The target is the small ribosomal subunit protein bS6 from an unclassified Spirochaetota bacterium. Its site is mostly helical, with loop residues alongside, and the binder is a nanobody.

Target sequence: MRAYEAVLIFRPEGDLLAGGREFVKTLFSGGGCKVLKEEDMGDRLLAYAVKKSKRGFYVFYELEAEPESIHAMDKALKLRNEILKYLFIRKEE

Starting nanobody: QVQLQESGGGLVQPGGSLRLSCAASGTDVEESIMGWYRQAPGKERELVASIISPTRMKYAESVEGRFTISRDNVKNTLYLQMNSLKPEDTAMYYCRDLVNLSWGQGTQVTVSS

Modelled complex:
Amino acid sequence: MRAYEAVLIFRPEGDLLAGGREFVKTLFSGGGCKVLKEEDMGDRLLAYAVKKSKRGFYVFYELEAEPESIHAMDKALKLRNEILKYLFIRKEE
Amino acid sequence: QVQLQESGGGLVQPGGSLRLSCAASGTDVEESIMGWYRQAPGKERELVASIISPTRMKYAESVEGRFTISRDNVKNTLYLQMNSLKPEDTAMYYCRDLVNLSWGQGTQVTVSS
């Protein structure tokens, strides 16, 4: 298990936000990820449009996971329209 | 588009074994995160096991050591081997593609003396 920080940016529109958050909850739970912290950072204006959205809902996570689990989650996140952008950073031990 | 068909449920005595199968189409079980969920009467669906990669699986605490999730990439099929079954394992068991958020129709497992 390694410690990670993650920032996920969701489409901010009601049903898309709810759907995106449900997807990430499912993915982290089934993907072998232990969520240590989840912090809503809120709806924010983007520097440029991403997938035709000018705004995003930011959520910060602290996670424990195996690197292989992070790789699998990365593949899955790329497929969902509800997710505008995401970044995983491995924390130094 | 994604279709998941479970089979292998049935009635079994406590201590018995069953193997559940989930035939998938419209998705590649090797490239997805696949899982088994169950729902007992009056309860919410809960994750039983998931297979994240060839070497990475997750199990609910209540089934660890008794259940084994696996897959056959050639047959595009997910399996759940259930050993040492207990009455509290009685539930409808569902296959799920966690990436596409797709559910199978379920197969009933009943453990009673």

The site includes the target's helical stretches E22–G31 and E68–L79, plus G32, E66 and R80 in loops. Numbering is sequential along each chain, not by an antibody scheme. All structures and outcomes here are computed, and none has been measured. Each step makes substitutions in the current lead, the best binder so far.

## Step 1

After L98Y, how well is the nanobody predicted to bind? Far less well. In CDR3, L98 rests against target T26 and G30, whereas the tyrosine variant has no reliable pose. The ring may be too bulky this close to the helix.

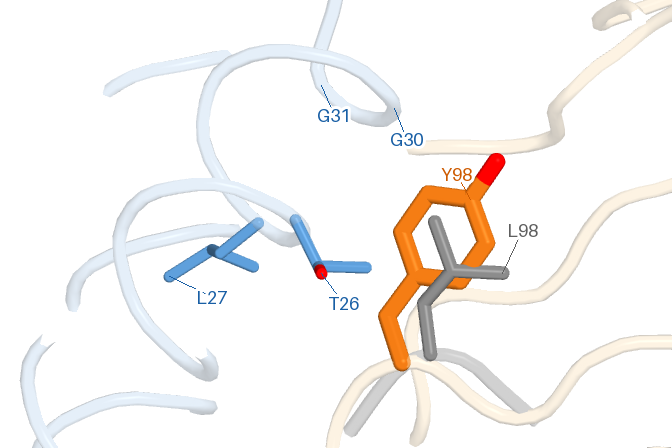
L98Y near target T26, L27, G30 and G31, with the old side chain gray, the new one orange and the target's residues blue. Throughout, dashed lines are the polar contacts of just the one model drawn; the discussion ignores those that don't recur across predictions.

## Step 2

Is the binder improved by I33F, S50A and R56L? It appears not; predicted binding worsens sharply. Originally, I33 grazes target L27, G30 and A72, S50 hydrogen-bonds to the target's G30 backbone, and R56 contacts target E66 and S69. The variant cannot be placed confidently. Alanine's missing hydroxyl is one possible cause.

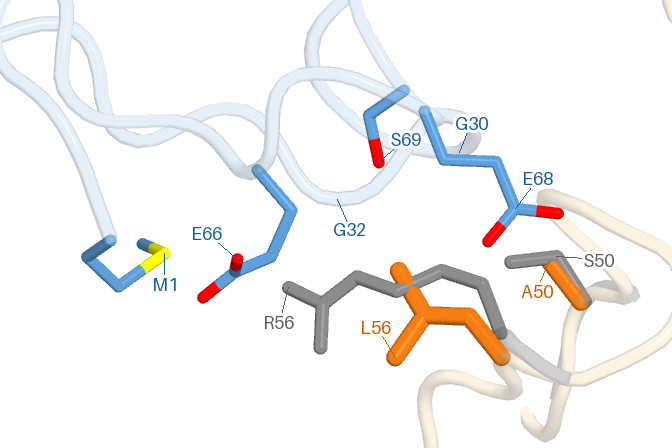
R56L and S50A, overlaid on the lead's pose, near target G30, E66, E68 and S69.

## Step 3

Do I52K, K58H and V99W make a better binder than the current lead? No, a much poorer one is predicted, with an uncertain pose. In the lead, I52 touches target G31, K58 hydrogen-bonds to the target's S29 backbone, and V99 meets target A76. Added charge or bulk may disrupt these small contact surfaces.

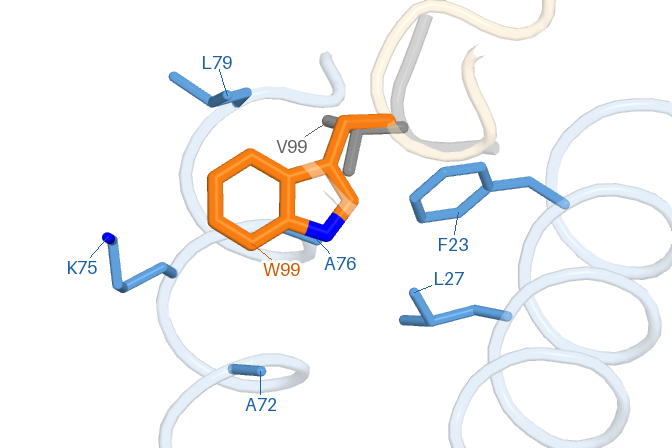
V99W, overlaid on the lead's pose, near target F23, A76 and L79.

## Step 4

Are P54F, R56F and R96S together favourable for binding? They are predicted to be unfavourable. Binder position 54 makes no lasting contact either way, and R96S removes a glancing touch on target T26. F56 lies against target E66, E68 and S69 but lacks arginine's hydrogen bond to S69. No single cause stands out.

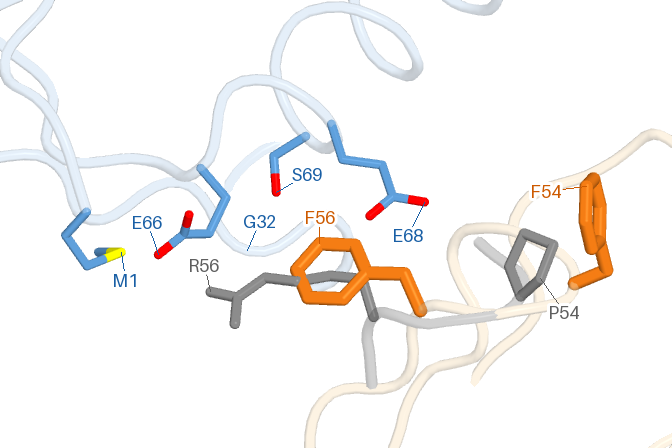
R56F and P54F with target E66, E68 and S69.

## Step 5

Does I33Y leave predicted affinity intact? No, it drops steeply. In CDR1, I33 only brushes target L27, G30 and A72, yet with tyrosine no dependable pose emerges. The space between the target's helices probably suits a ring poorly.

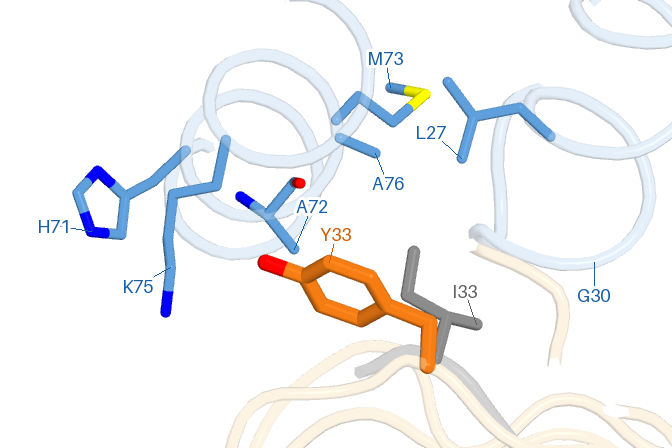
I33Y, overlaid on the lead's pose, near target L27, G30, A72 and M73.

## Step 6

What does S32N do to binding strength? Predicted strength increases, and this variant becomes the lead. Neither side chain at this CDR1 position keeps contact with the target, so contacts do not explain the gain.

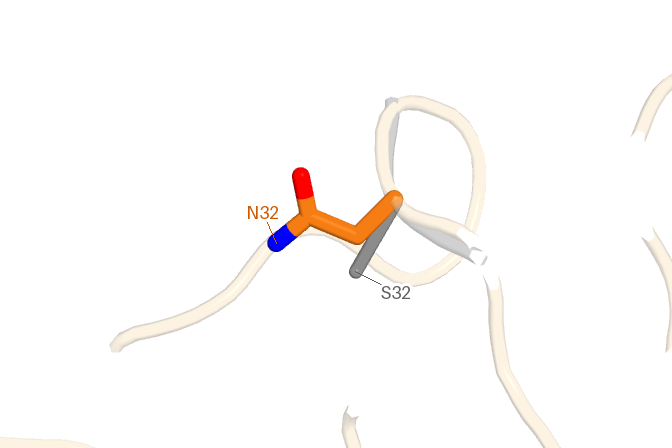
S32N, with no target residue close enough to draw.

## Step 7

With R56L, how well is the nanobody expected to bind? Better than before, and the substitution stays. In the current lead, CDR2's R56 touches only target E66, while leucine reaches E66, E68 and S69. Despite the acidic surroundings, a compact nonpolar group may fit well against the glutamates' carbon stems.

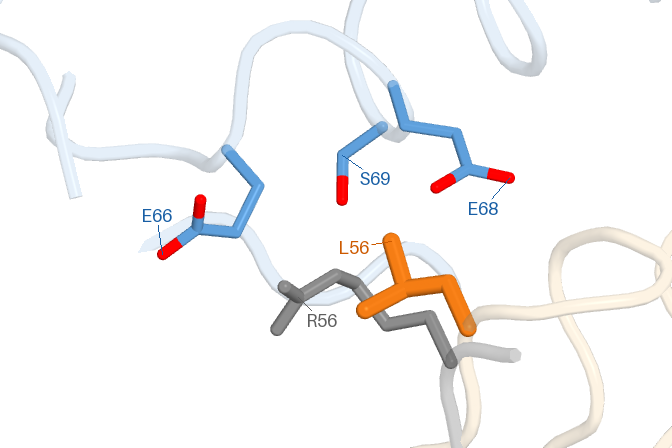
R56L beside target E66, E68 and S69.

## Step 8

Do E31Q, S53K and K58E improve the binder? Apparently not; predicted binding is much worse, and the pose becomes uncertain. The lead's E31 forms a salt bridge with target K75, S53 hydrogen-bonds to target E68, and K58 bonds to the target's S29 backbone. All three polar links are altered at once, so their shares are unknown.

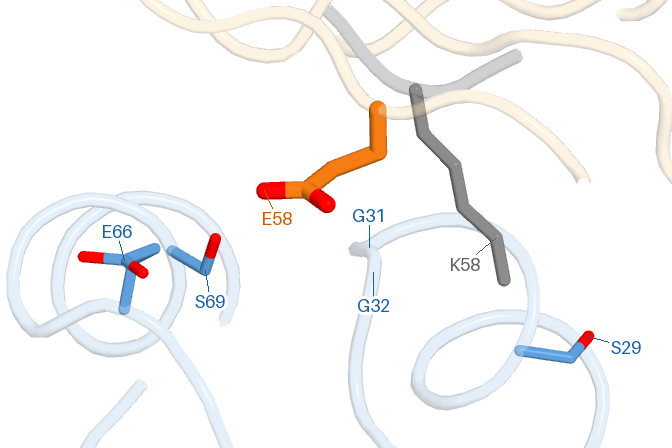
K58E near target S29, G32 and E66.

## Step 9

Is the version with I52L, R96S and L98E better than the current lead? No, it is modelled as far poorer and has no trustworthy pose. Beforehand, I52 meets target G31, R96 skims target T26, and L98 covers target T26 and G30. Burying a charge at binder position 98 could be costly.

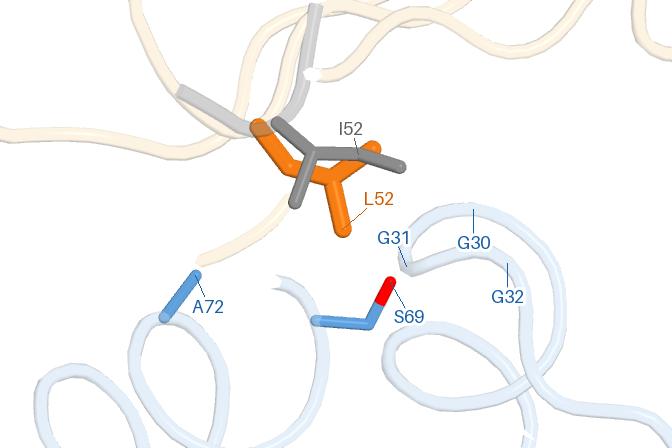
I52L, overlaid on the lead's pose, near target G31, S69 and A72.

## Step 10

Are E31D, L98I and L101M favourable or unfavourable? Favourable, by prediction, and all three carry forward. I98 adds target L27 to leucine's contacts with T26 and G30, while M101 adds target E22 to F23 and T26. Binder K58 now touches target G32.

This broader packing may outweigh the losses: D31 no longer holds target K75, and hydrogen bonds from binder K58 to target S29 and binder V99 to target R80 disappear.

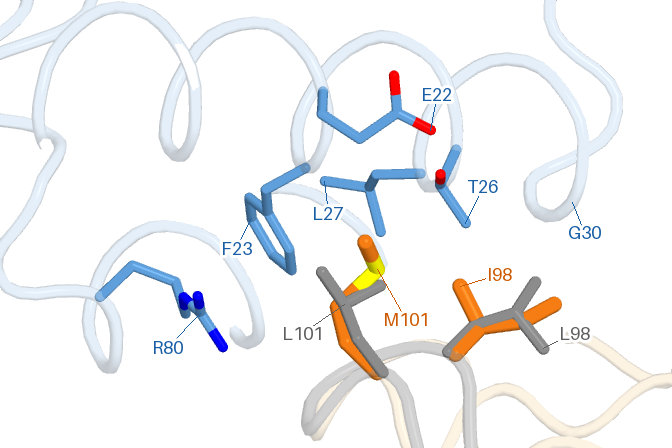
L98I and L101M against target E22, F23, T26, L27 and G30.

## Step 11

Does N100S preserve affinity? Yes, predicted affinity is about the same, and the lead keeps N100. Both side chains merely graze target R80. Binder I33 gains contact with target M73 and V99 regains its backbone bond to R80, without evident benefit.

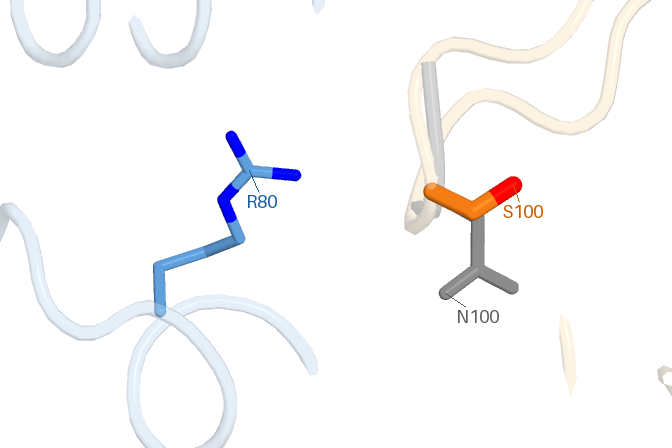
N100S beside target R80.

## Step 12

How does S53N affect binding strength? Predicted strength decreases. In CDR2, S53 nestles against target E68 and hydrogen-bonds to it. Asparagine hardly reaches it, and binder T55 loses its own bond to E68. The small hydroxyl seems to help both residues grip the carboxylate.

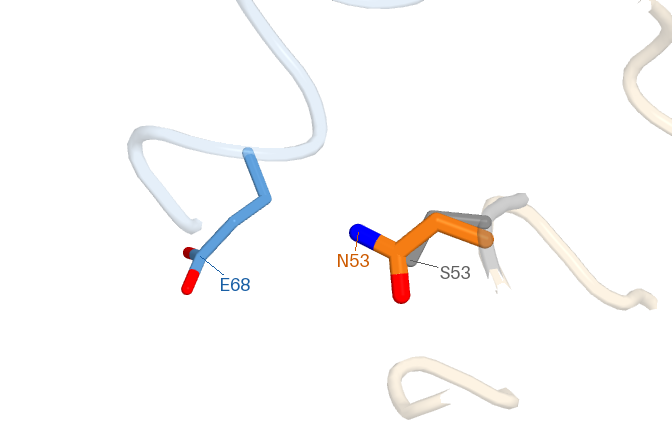
S53N beside target E68.

## Step 13

After I33F, T55K and M101Q, how does the binder fare? Much worse, by prediction. F33 shifts from target A72 to L27, G30 and G31, while binder I98 loses target T26 and G30, suggesting crowding. K55 gives up threonine's hydrogen bond to target E68. Q101 keeps target F23 and bonds to R80, but leaves E22 and T26.

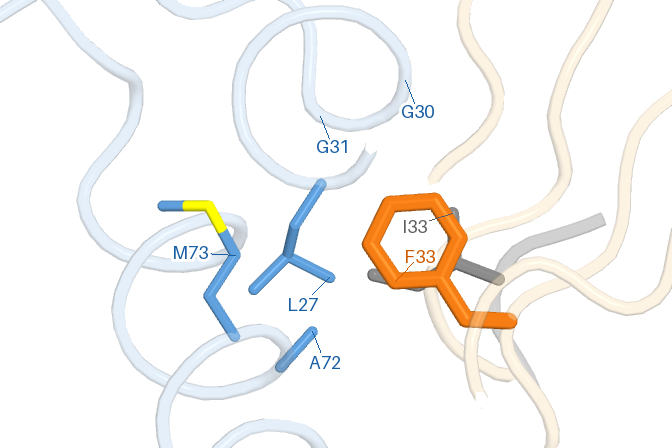
I33F among target L27, G30, G31 and A72.

## Step 14

Is the binder improved by I33M, S53R and R96Y? It appears not; predicted binding falls heavily, with no convincing pose. The lead's I33 sits on target A72, S53 bonds to target E68, and R96 brushes target T26. Arginine complements E68 in charge but may be too long to replace serine.

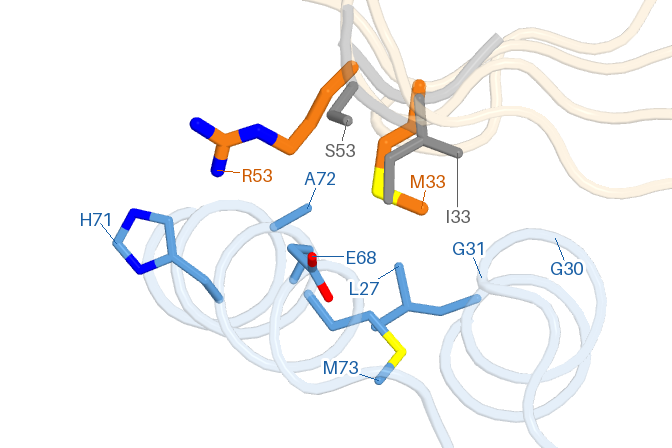
I33M and S53R, overlaid on the lead's pose, near target E68, A72 and M73.

## Step 15

Do V29I, E30K and P54A give a better binder than the current lead? Yes, it is predicted to be better, and all three are kept. None of these positions steadily touches the target before or after. Binder I52 gains target S69 and binder I98 loses target G30, hinting at an indirect adjustment, but the cause is unclear.

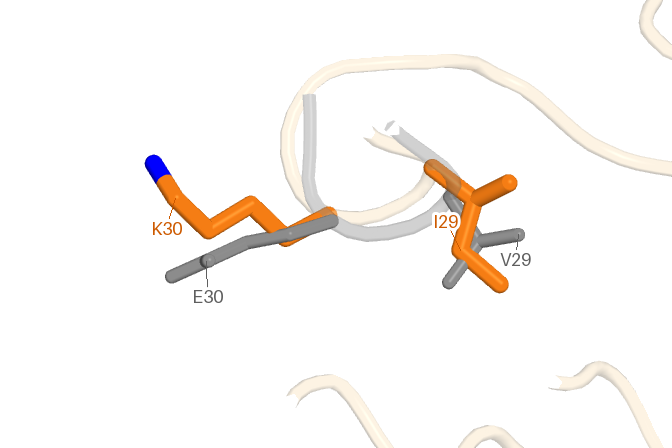
V29I and E30K, with no target residue close enough to draw.

## Step 16

Are I33L, S50V and L56Y favourable for binding? They are predicted to be strongly unfavourable. L33 adds target G31 to A72. V50 still touches target G30 but cannot hydrogen-bond to its backbone as serine does, and Y56 loses target S69.

Binder I52 and S53 also lose packing on target S69 and E68, respectively. A salt bridge from binder D31 to target K75 and renewed contact between binder I98 and target G30 apparently cannot compensate.

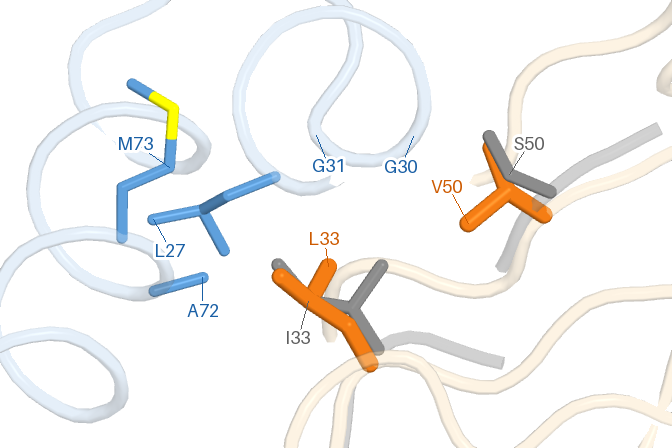
I33L and S50V near target G30, G31 and A72.

## Step 17

Does K58R leave affinity intact? Yes, predicted affinity holds about level, and the lead retains lysine. K58 leans on target G32, whereas arginine forms a salt bridge with target E66. The two interactions may be worth roughly the same.

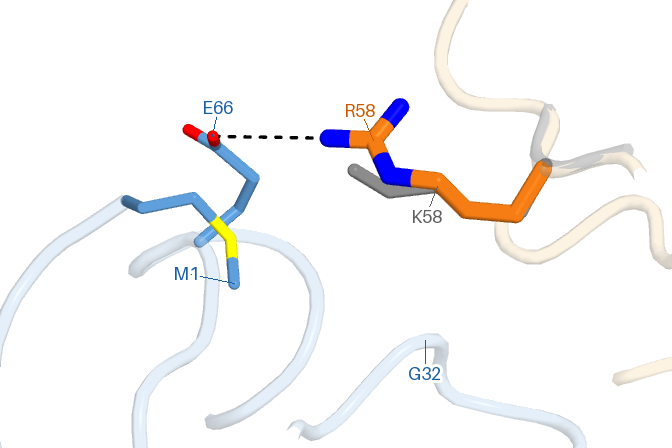
K58R near target G32 and E66.

## What the predictions favor

The best design comes from step 15 and carries V29I, E30K, E31D, S32N, P54A, R56L, L98I and L101M. It has a confidently modelled interface and is predicted to bind far better than the start.

Final nanobody: QVQLQESGGGLVQPGGSLRLSCAASGTDIKDNIMGWYRQAPGKERELVASIISATLMKYAESVEGRFTISRDNVKNTLYLQMNSLKPEDTAMYYCRDIVNMSWGQGTQVTVSS

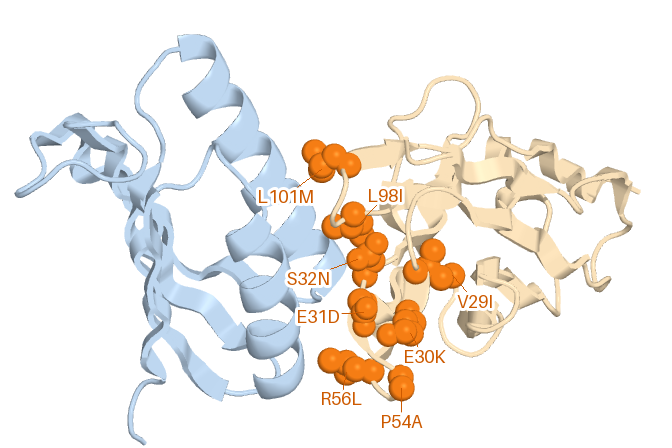
The final complex, with the target pale blue, the binder pale orange and side chains that differ from the start as orange spheres.

The predictions favor moderately sized nonpolar side chains along the target's helices: binder I98 on T26 and L27, M101 on E22, F23 and T26, V99 on A76, I33 on A72, and I52 on G31 and S69. Binder L56 covers target E66, E68 and S69, while position 58 accepts lysine or arginine.

They also favor small hydroxyl side chains, with binder S53 and T55 bonding to target E68 and binder S50 to the target's G30 backbone. A salt bridge to target K75 appears dispensable.

They disfavor tyrosine at binder positions 33 and 98 and asparagine at 53, each tested alone. Other replacements at 33, loss of the hydroxyl at 50, and long positive side chains at 53 or 55 also look risky, though that evidence comes only from combined substitutions.